Q: A histidine sits in a loop of the target, a histidine phosphatase family protein from Bacillales, just where the strand of an 88-residue minibinder ends.

The target's sequence is: MGRRQAVYYGQILRNLGIPISYPIVTSPFCRTIETAQLAFGRAAVQIDPFWVEIYNLSRNLPAEEQKQILHSLQSRLEIKPPEGSNKVIIAHSFPREIRLGEIPNMGTVIIKPLGQGMGYEVLSKLSLSDFMNRRSI

The starting binder is: NIKILKKADYTIIIDIGYKKNGGGKSKDDREKDELEEDLADAMRMIRNLKMLLESGDLDEDEREAAEERLKNLKKAREIIIRVLKRFD

Backbone model:
Amino acid sequence: MGRRQAVYYGQILRNLGIPISYPIVTSPFCRTIETAQLAFGRAAVQIDPFWVEIYNLSRNLPAEEQKQILHSLQSRLEIKPPEGSNKVIIAHSFPREIRLGEIPNMGTVIIKPLGQGMGYEVLSKLSLSDFMNRRSI
Amino acid sequence: NIKILKKADYTIIIDIGYKKNGGGKSKDDREKDELEEDLADAMRMIRNLKMLLESGDLDEDEREAAEERLKNLKKAREIIIRVLKRFD
């Protein structure tokens, strides 16, 4: 079911000429790795186990543990992609109240990293339907 | 909105998750189900990678990639198990 959507997602980006940085960052889960391979190509995946920790954010954690996860998340979101490209991360849902908030399945968040220690901006959140039907600029 | 990505220098985060608005089931139950499915998938991939590494069919580069993937999947398995304990 999601396999066709993943292929289509990649086709949209290619048809629009959107520059993509490789490797594609995924969680270790089969779903995220398969999505990356279907959308962007088989050989271009970097697995980052951190993205599984997002499930911990949806639970009542000791404050120190939550702080450490949020710090690690902040650091990753602040990293700029290679110049002239967009970085892709295929990961998992956030709780509504945390950082990027709830995203529909196969949804997209677009952020602007400002550099390590410099923050980031959340520019847009799109459902898959929004992604396929939206025009920008 | 997505045409702004032609300017580059953005990060695109794609959310792959369980259907969040399934009827009647609590958010915790759906997240638990998703994690249990992902655990089963990770264990299957770990088993498959171990068999592939034992097969002798991989060149040096393929072997290194498979070993790194196996390492990351083992880490994910441990994280999932820890998170699942918190549902109980």
């Amino acid at each position: 079911m999601g396999r066709r959507q993943a292929v289509y997602y990649g086709q949209i980006l290619r048809n629009l000429g959107i520059p993509i940085s490789y490797p594609i960052v995924t969680s270790p889960f089969c779903r995220t790795i398969e999505t990356a391979q279907l959308a962007f190509g088989r050989a271009a995946v970097q697995i980052d186990p951190f993205w599984v920790e997002i499930y911990n954010l949806s639970r009542n954690l000791p404050a120190e543990e939550q702080k450490q996860i949020l710090h690690s998340l902040q650091s990753r979101l602040e990293i700029k992609p290679p110049e002239g490209s967009n970085k892709v991360i295929i990961a998992h849902s956030f709780p509504r109240e945390i950082r990027l908030g709830e995203i529909p399945n196969m949804g997209t968040v677009i952020i602007k990293p400002l550099g390590q220690g410099m923050g980031y901006e959340v520019l847009s959140k799109l459902s898959l339907s929004d992604f396929m039907n939206r025009r920008s600029i | 909105n997505i045409k702004i990505l032609k300017k580059a220098d953005y990060t695109i985060i794609i959310d792959i998750g369980y259907k969040k608005n399934g009827g009647g089931k609590s958010k915790d139950d759906r997240e638990k189900d998703e994690l249990e499915e992902d655990l089963a998938d990770a264990m299957r991939m770990i088993r498959n990678l171990k068999m592939l590494l034992e097969s002798g069919d991989l060149d040096e580069d393929e072997r290194e990639a498979a070993e790194e993937r196996l390492k990351n999947l083992k880490k994910a398995r441990e994280i999932i198990i820890r998170v699942l304990k918190r549902f109980d």

How do they fit together?

A: Every structure and binding outcome here is a computer prediction, not a measurement. The binder's strand pairs with two target strands and ends beside that histidine, H92. Its first helix lies against target L16 and I18, and its other two helices gather around target F29 and C30. Each round makes swaps in the parent, the best binder so far.

Q: Do K to L at position 7, K to N at position 27 and D to H at position 41 enhance binding?

A: No, they reduce predicted binding. In the first helix, L7 gains contact with target I18 and I110 and a backbone hydrogen bond to target N86. But binder L5 loses its I18 contact and N86 bond, so the gain may be only a trade. Positions 27 and 41 change little.

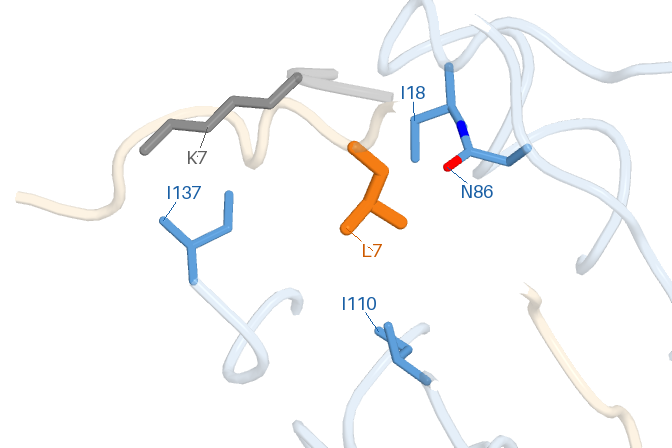
K to L at position 7, with the old side chain gray, the new one orange, and target I18, N86 and I110 blue. The close-ups each come from a single predicted structure, whose polar contacts are dashed; only those that persist from model to model count as bonds in the text.

Q: With N to T at position 1, I to Y at position 4, I to V at position 12 and I to R at position 13, is the binder stronger or weaker?

A: Neither: it is predicted about on par, and the parent stays. On the strand, R13 reaches target W51, I89 and F94, while the shorter V12 trades packing against target N86 and V88 for I110. Gains and losses may cancel.

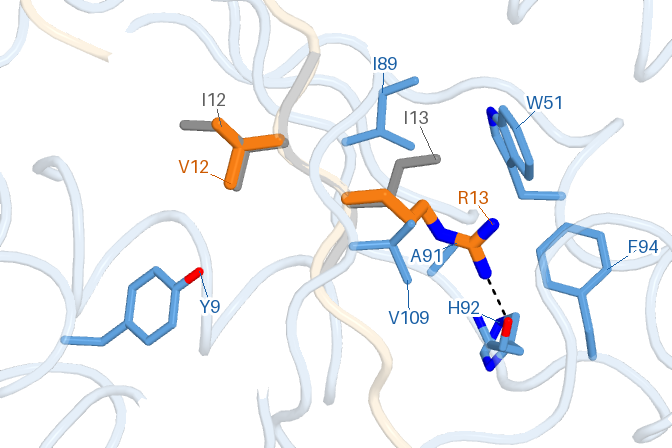
I to R at position 13 and I to V at position 12, with target W51, I89, H92 and F94.

Q: Better, worse or a tie: Y to A at position 10, I to V at position 16, E to F at position 31 and V to I at position 83?

A: Far better in the prediction, and this becomes the parent. In the second helix, F31 exchanges a hydrogen bond to target S58 for contact with target Y55 and R59, plausibly good partners for an aromatic ring. A10 and V16 shed some packing but keep their backbone bonds, and I83 only grazes the target. No single swap can take the credit.

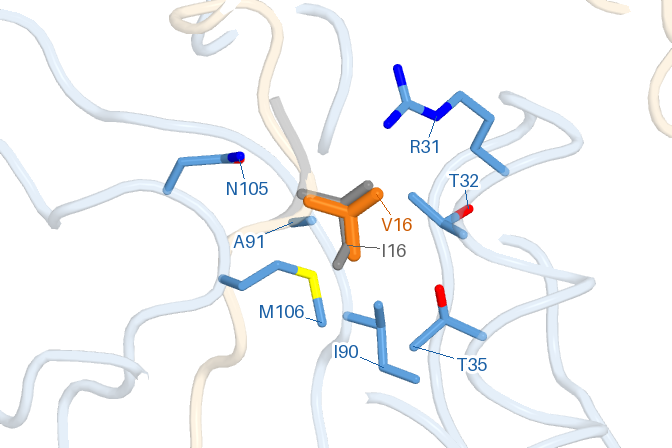
I to V at position 16, with target R31, T32, T35 and I90.

Q: What do K to D at position 3, D to N at position 15 and L to F at position 73 do to affinity?

A: They raise predicted affinity, and all carry forward. On the strand, N15 adds hydrogen bonds to the backbone of target I103 and P104, probably because an amide can donate to carbonyls where aspartate cannot. In the third helix, F73 extends the contact with target C30 to I33 and E34. D3 makes little contact.

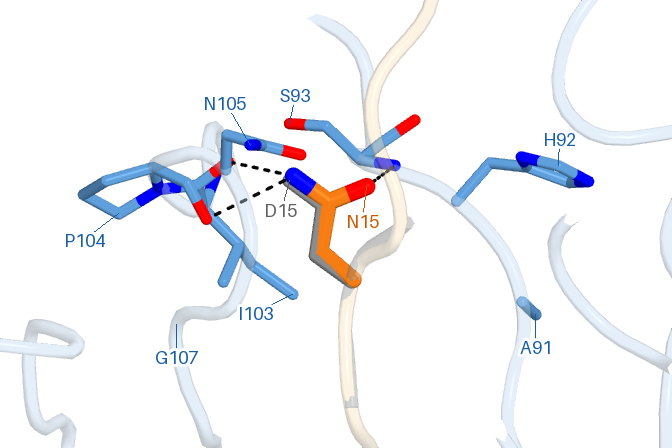
D to N at position 15, with target S93, I103 and P104.

Q: Is binding enhanced by L to Q at position 5, A to H at position 8, F to L at position 31 and F to S at position 73?

A: No, predicted binding falls sharply. Q5 gives up leucine's packing against target I18, N86 and I110, and S73 loses the ring's whole patch. H8 and L31 each keep only one of two partners. Lost hydrophobic contact is a likely cause.

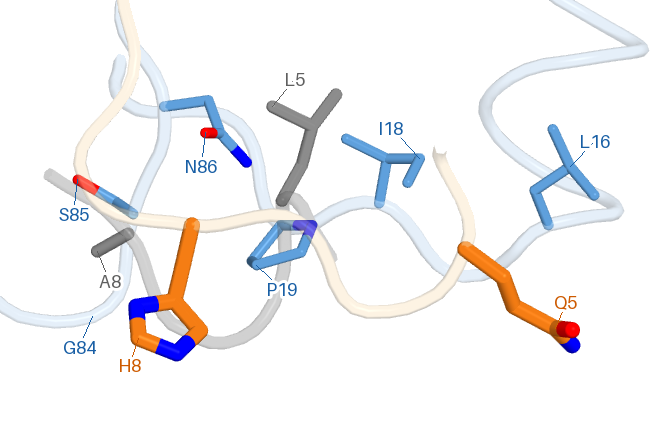
L to Q at position 5 and A to H at position 8, with target I18, G84 and N86, the old binder overlaid on the new pose.

Q: Stronger or weaker with A to L at position 8, I to V at position 12 and E to D at position 68?

A: Much weaker, as modelled. V12 again loses target N86 and V88, D68 lets go of target A43 and A44, and L8 trades target S85 for P19. Since V12 also appears in a tie, it may not explain this drop alone.

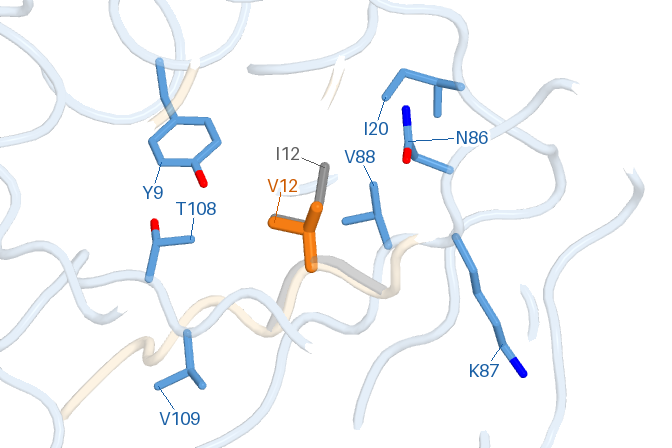
I to V at position 12, with target N86, K87 and V88.

Q: How would you tag V to F at position 16, F to Y at position 31 and E to D at position 34: better, worse or tie?

A: Worse, by a wide predicted margin. The contacts don't explain it, since all three positions keep their partners and F16 even adds target I90 and M106. Crowding by that ring is one possibility.

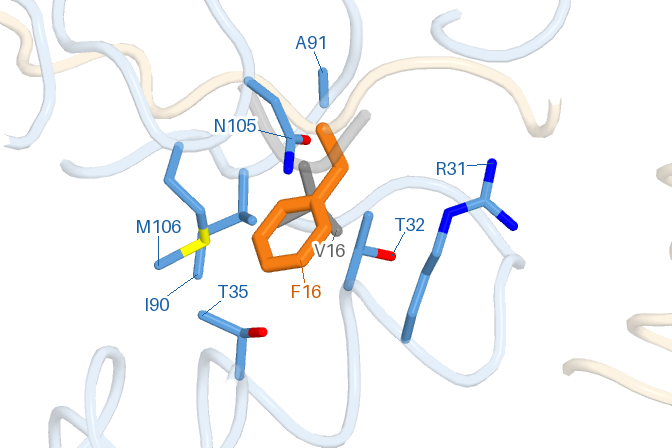
V to F at position 16, with target T32, T35, I90 and M106.

Q: What happens to affinity with M to L at position 45 and F to Y at position 73?

A: It is predicted to rise, making this the parent. L45 rests against target C30, where methionine only brushes target E34. Y73 keeps the ring's packing and adds a hydrogen bond to target Q37, which suggests that a hydroxyl suits this patch's polar edge.

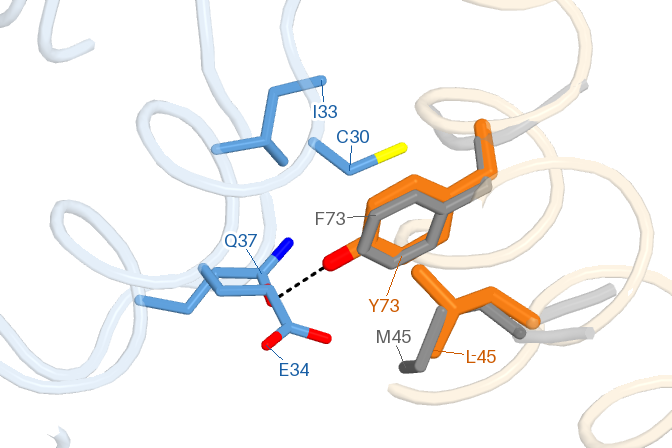
F to Y at position 73 and M to L at position 45, with target C30, I33, E34 and Q37.

Q: Do Y to V at position 18, K to F at position 27, D to R at position 38 and E to S at position 68 enhance binding?

A: No, they greatly reduce modelled binding. D38 lies against target F29 and C30, whereas R38 moves to target P28, and binder E34 loses its salt bridge to target R31. A long, positive side chain may unsettle the second helix here. S68 also loses its hold on the target.

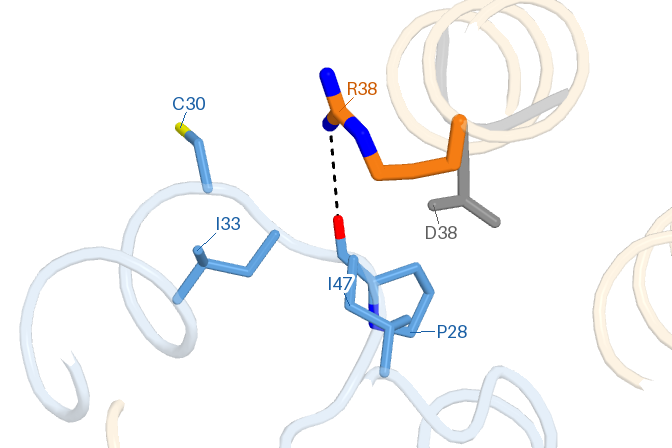
D to R at position 38, with target P28 and C30, the old binder overlaid on the new pose.

Q: Is the binder stronger or weaker with I to L at position 12, Y to N at position 18, F to D at position 31 and Y to F at position 73?

A: Far weaker, by prediction. L12 trades target V88 for T108, N18 loses target F29 and H92, and F73 cannot bond to target Q37. D31 still meets target Y55, but an acid is probably a poor substitute for a ring.

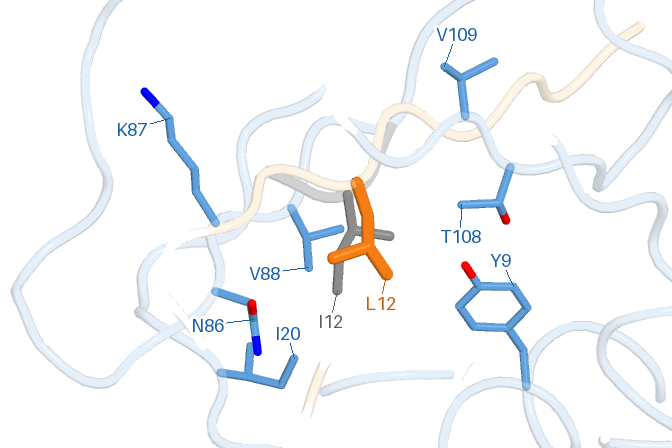
I to L at position 12, with target N86, V88 and T108.

Q: Better, worse or a tie for A to S at position 8, A to L at position 10 and F to N at position 31?

A: Far worse, as computed. S8 keeps its contacts and L10 adds packing against target I110, I111, K112 and L123, but N31 loses target Y55. That loss is a plausible cause, though bulk at position 10 may also cost.

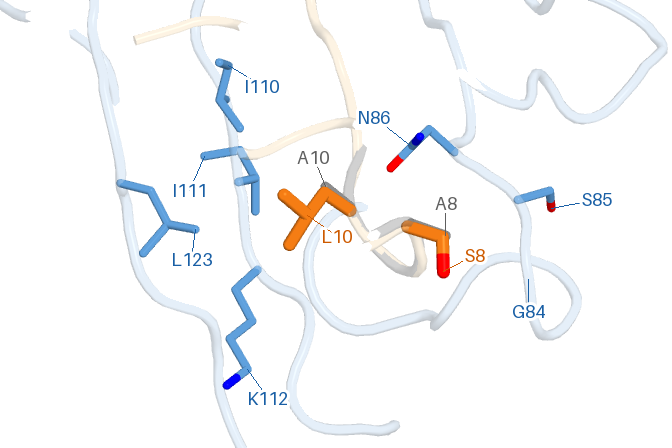
A to L at position 10 and A to S at position 8, with target G84, S85, I110 and L123.

Q: What do Y to S at position 18, K to R at position 27, N to H at position 72 and R to Y at position 86 do to affinity?

A: They reduce expected affinity steeply. S18 loses target F29 and H92, H72 drops a hydrogen bond to the backbone of target A43, and Y86 forfeits the salt bridge to target E53. R27's bond to target S58 apparently cannot compensate.

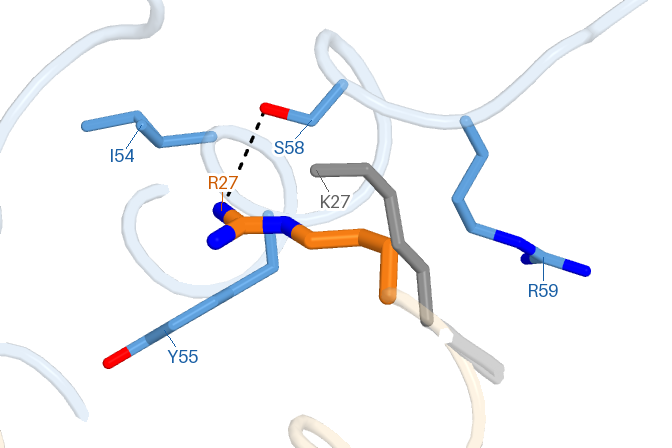
K to R at position 27, with target Y55, S58 and R59.

Q: Does binding improve with A to R at position 8, I to V at position 14, L to K at position 45 and A to R at position 76?

A: No, predicted binding drops. V14 no longer reaches target F40, K45 leaves target C30, and R76 shifts from target P28 to I33 and I47. Disrupting these nonpolar contacts may be the cost.

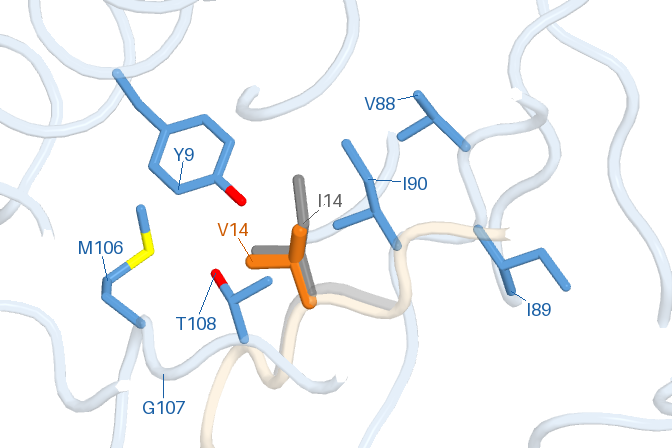
I to V at position 14, with target Y9, I90 and M106.

Q: Stronger or weaker with N to W at position 15, F to M at position 31, E to V at position 34 and D to Y at position 38?

A: Much weaker in the prediction. W15 touches more of the target but loses asparagine's hydrogen bonds to the backbone of target S93, I103 and P104. V34 loses the salt bridge to target R31, and Y38 the bond to target C30. Extra packing seems no replacement for these polar links.

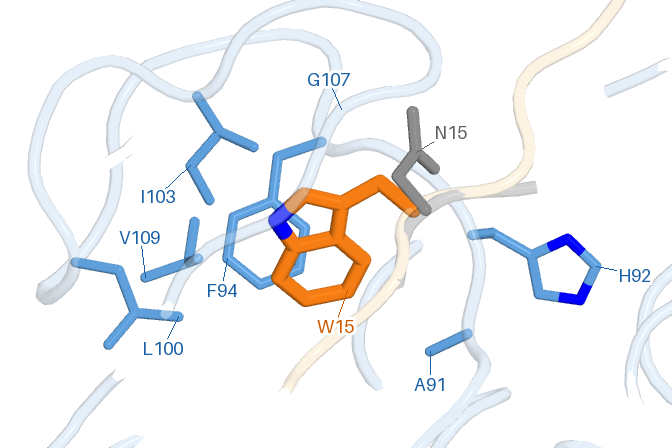
N to W at position 15, with target H92, F94, L100 and I103.

Q: Which tag fits A to L at position 10, T to S at position 11, I to V at position 13 and Y to F at position 73: better, worse or tie?

A: Worse, as modelled. L10 and V13 gain packing, but S11, lacking threonine's methyl, loses its packing against target I89 and I111, and F73 drops the bond to target Q37. These small groups may matter more than the added contact.

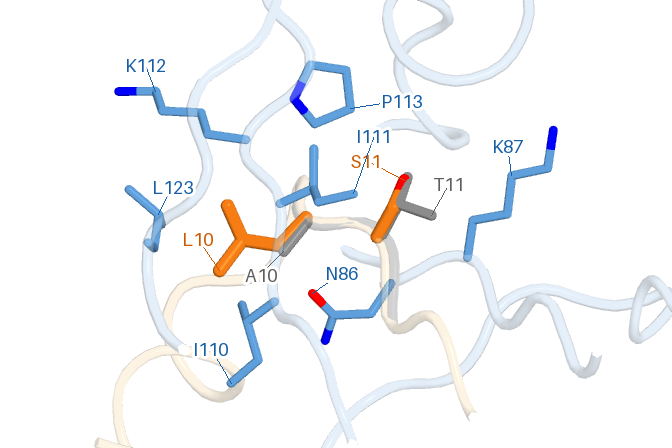
A to L at position 10 and T to S at position 11, with target I110, I111, K112 and L123.

Q: How does affinity respond to D to Q at position 9, F to R at position 31 and E to K at position 34?

A: It is predicted to fall a long way. Binder R31 loses target Y55, and K34 loses target F29 and the salt bridge to target R31, which probably repels it. Q9's new contacts with target P81 and E83 do not rescue the design.

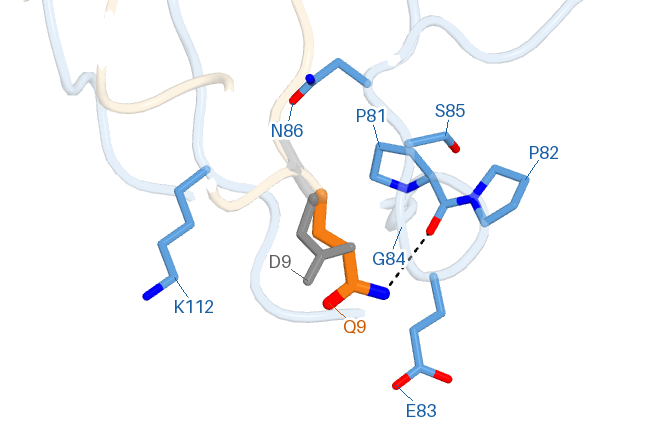
D to Q at position 9, with target P81, E83, G84 and S85.

Q: Which design comes out best?

A: The parent from round eight, predicted to bind far better than the start, with a confidently modelled interface. It carries the swaps of rounds three, four and eight.

Its sequence is: NIDILKKADATIIINVGYKKNGGGKSKDDRFKDELEEDLADAMRLIRNLKMLLESGDLDEDEREAAEERLKNYKKAREIIIRILKRFD

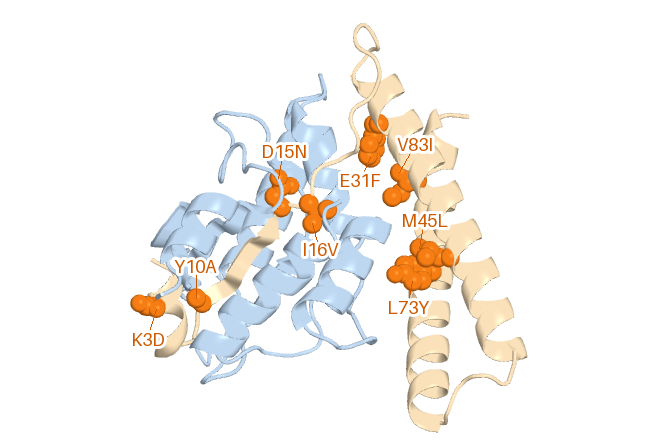
The final complex, with the target pale blue, the binder pale orange and side chains that differ from the start as orange spheres.

Q: What does this target want from a binder?

A: Swaps always come in groups, so each preference is an inference. The predictions favor a strand paired through its backbone, with a small A10, T11, isoleucines at 12 and 14 against target V88 and F40, a hydrogen-bond donor in N15 and a compact V16 just beyond. They favor nonpolar L5 and L45, and three rings: Y18 on target F29 and H92, F31 on target Y55, and Y73 by target I33 and Q37. For charges, they favor acids at 34 and 38, by target R31 and C30, and R86 opposite target E53. They lean against bulky rings at 15 and 16, positive charge at 34 or 38, and small polar replacements for the three rings.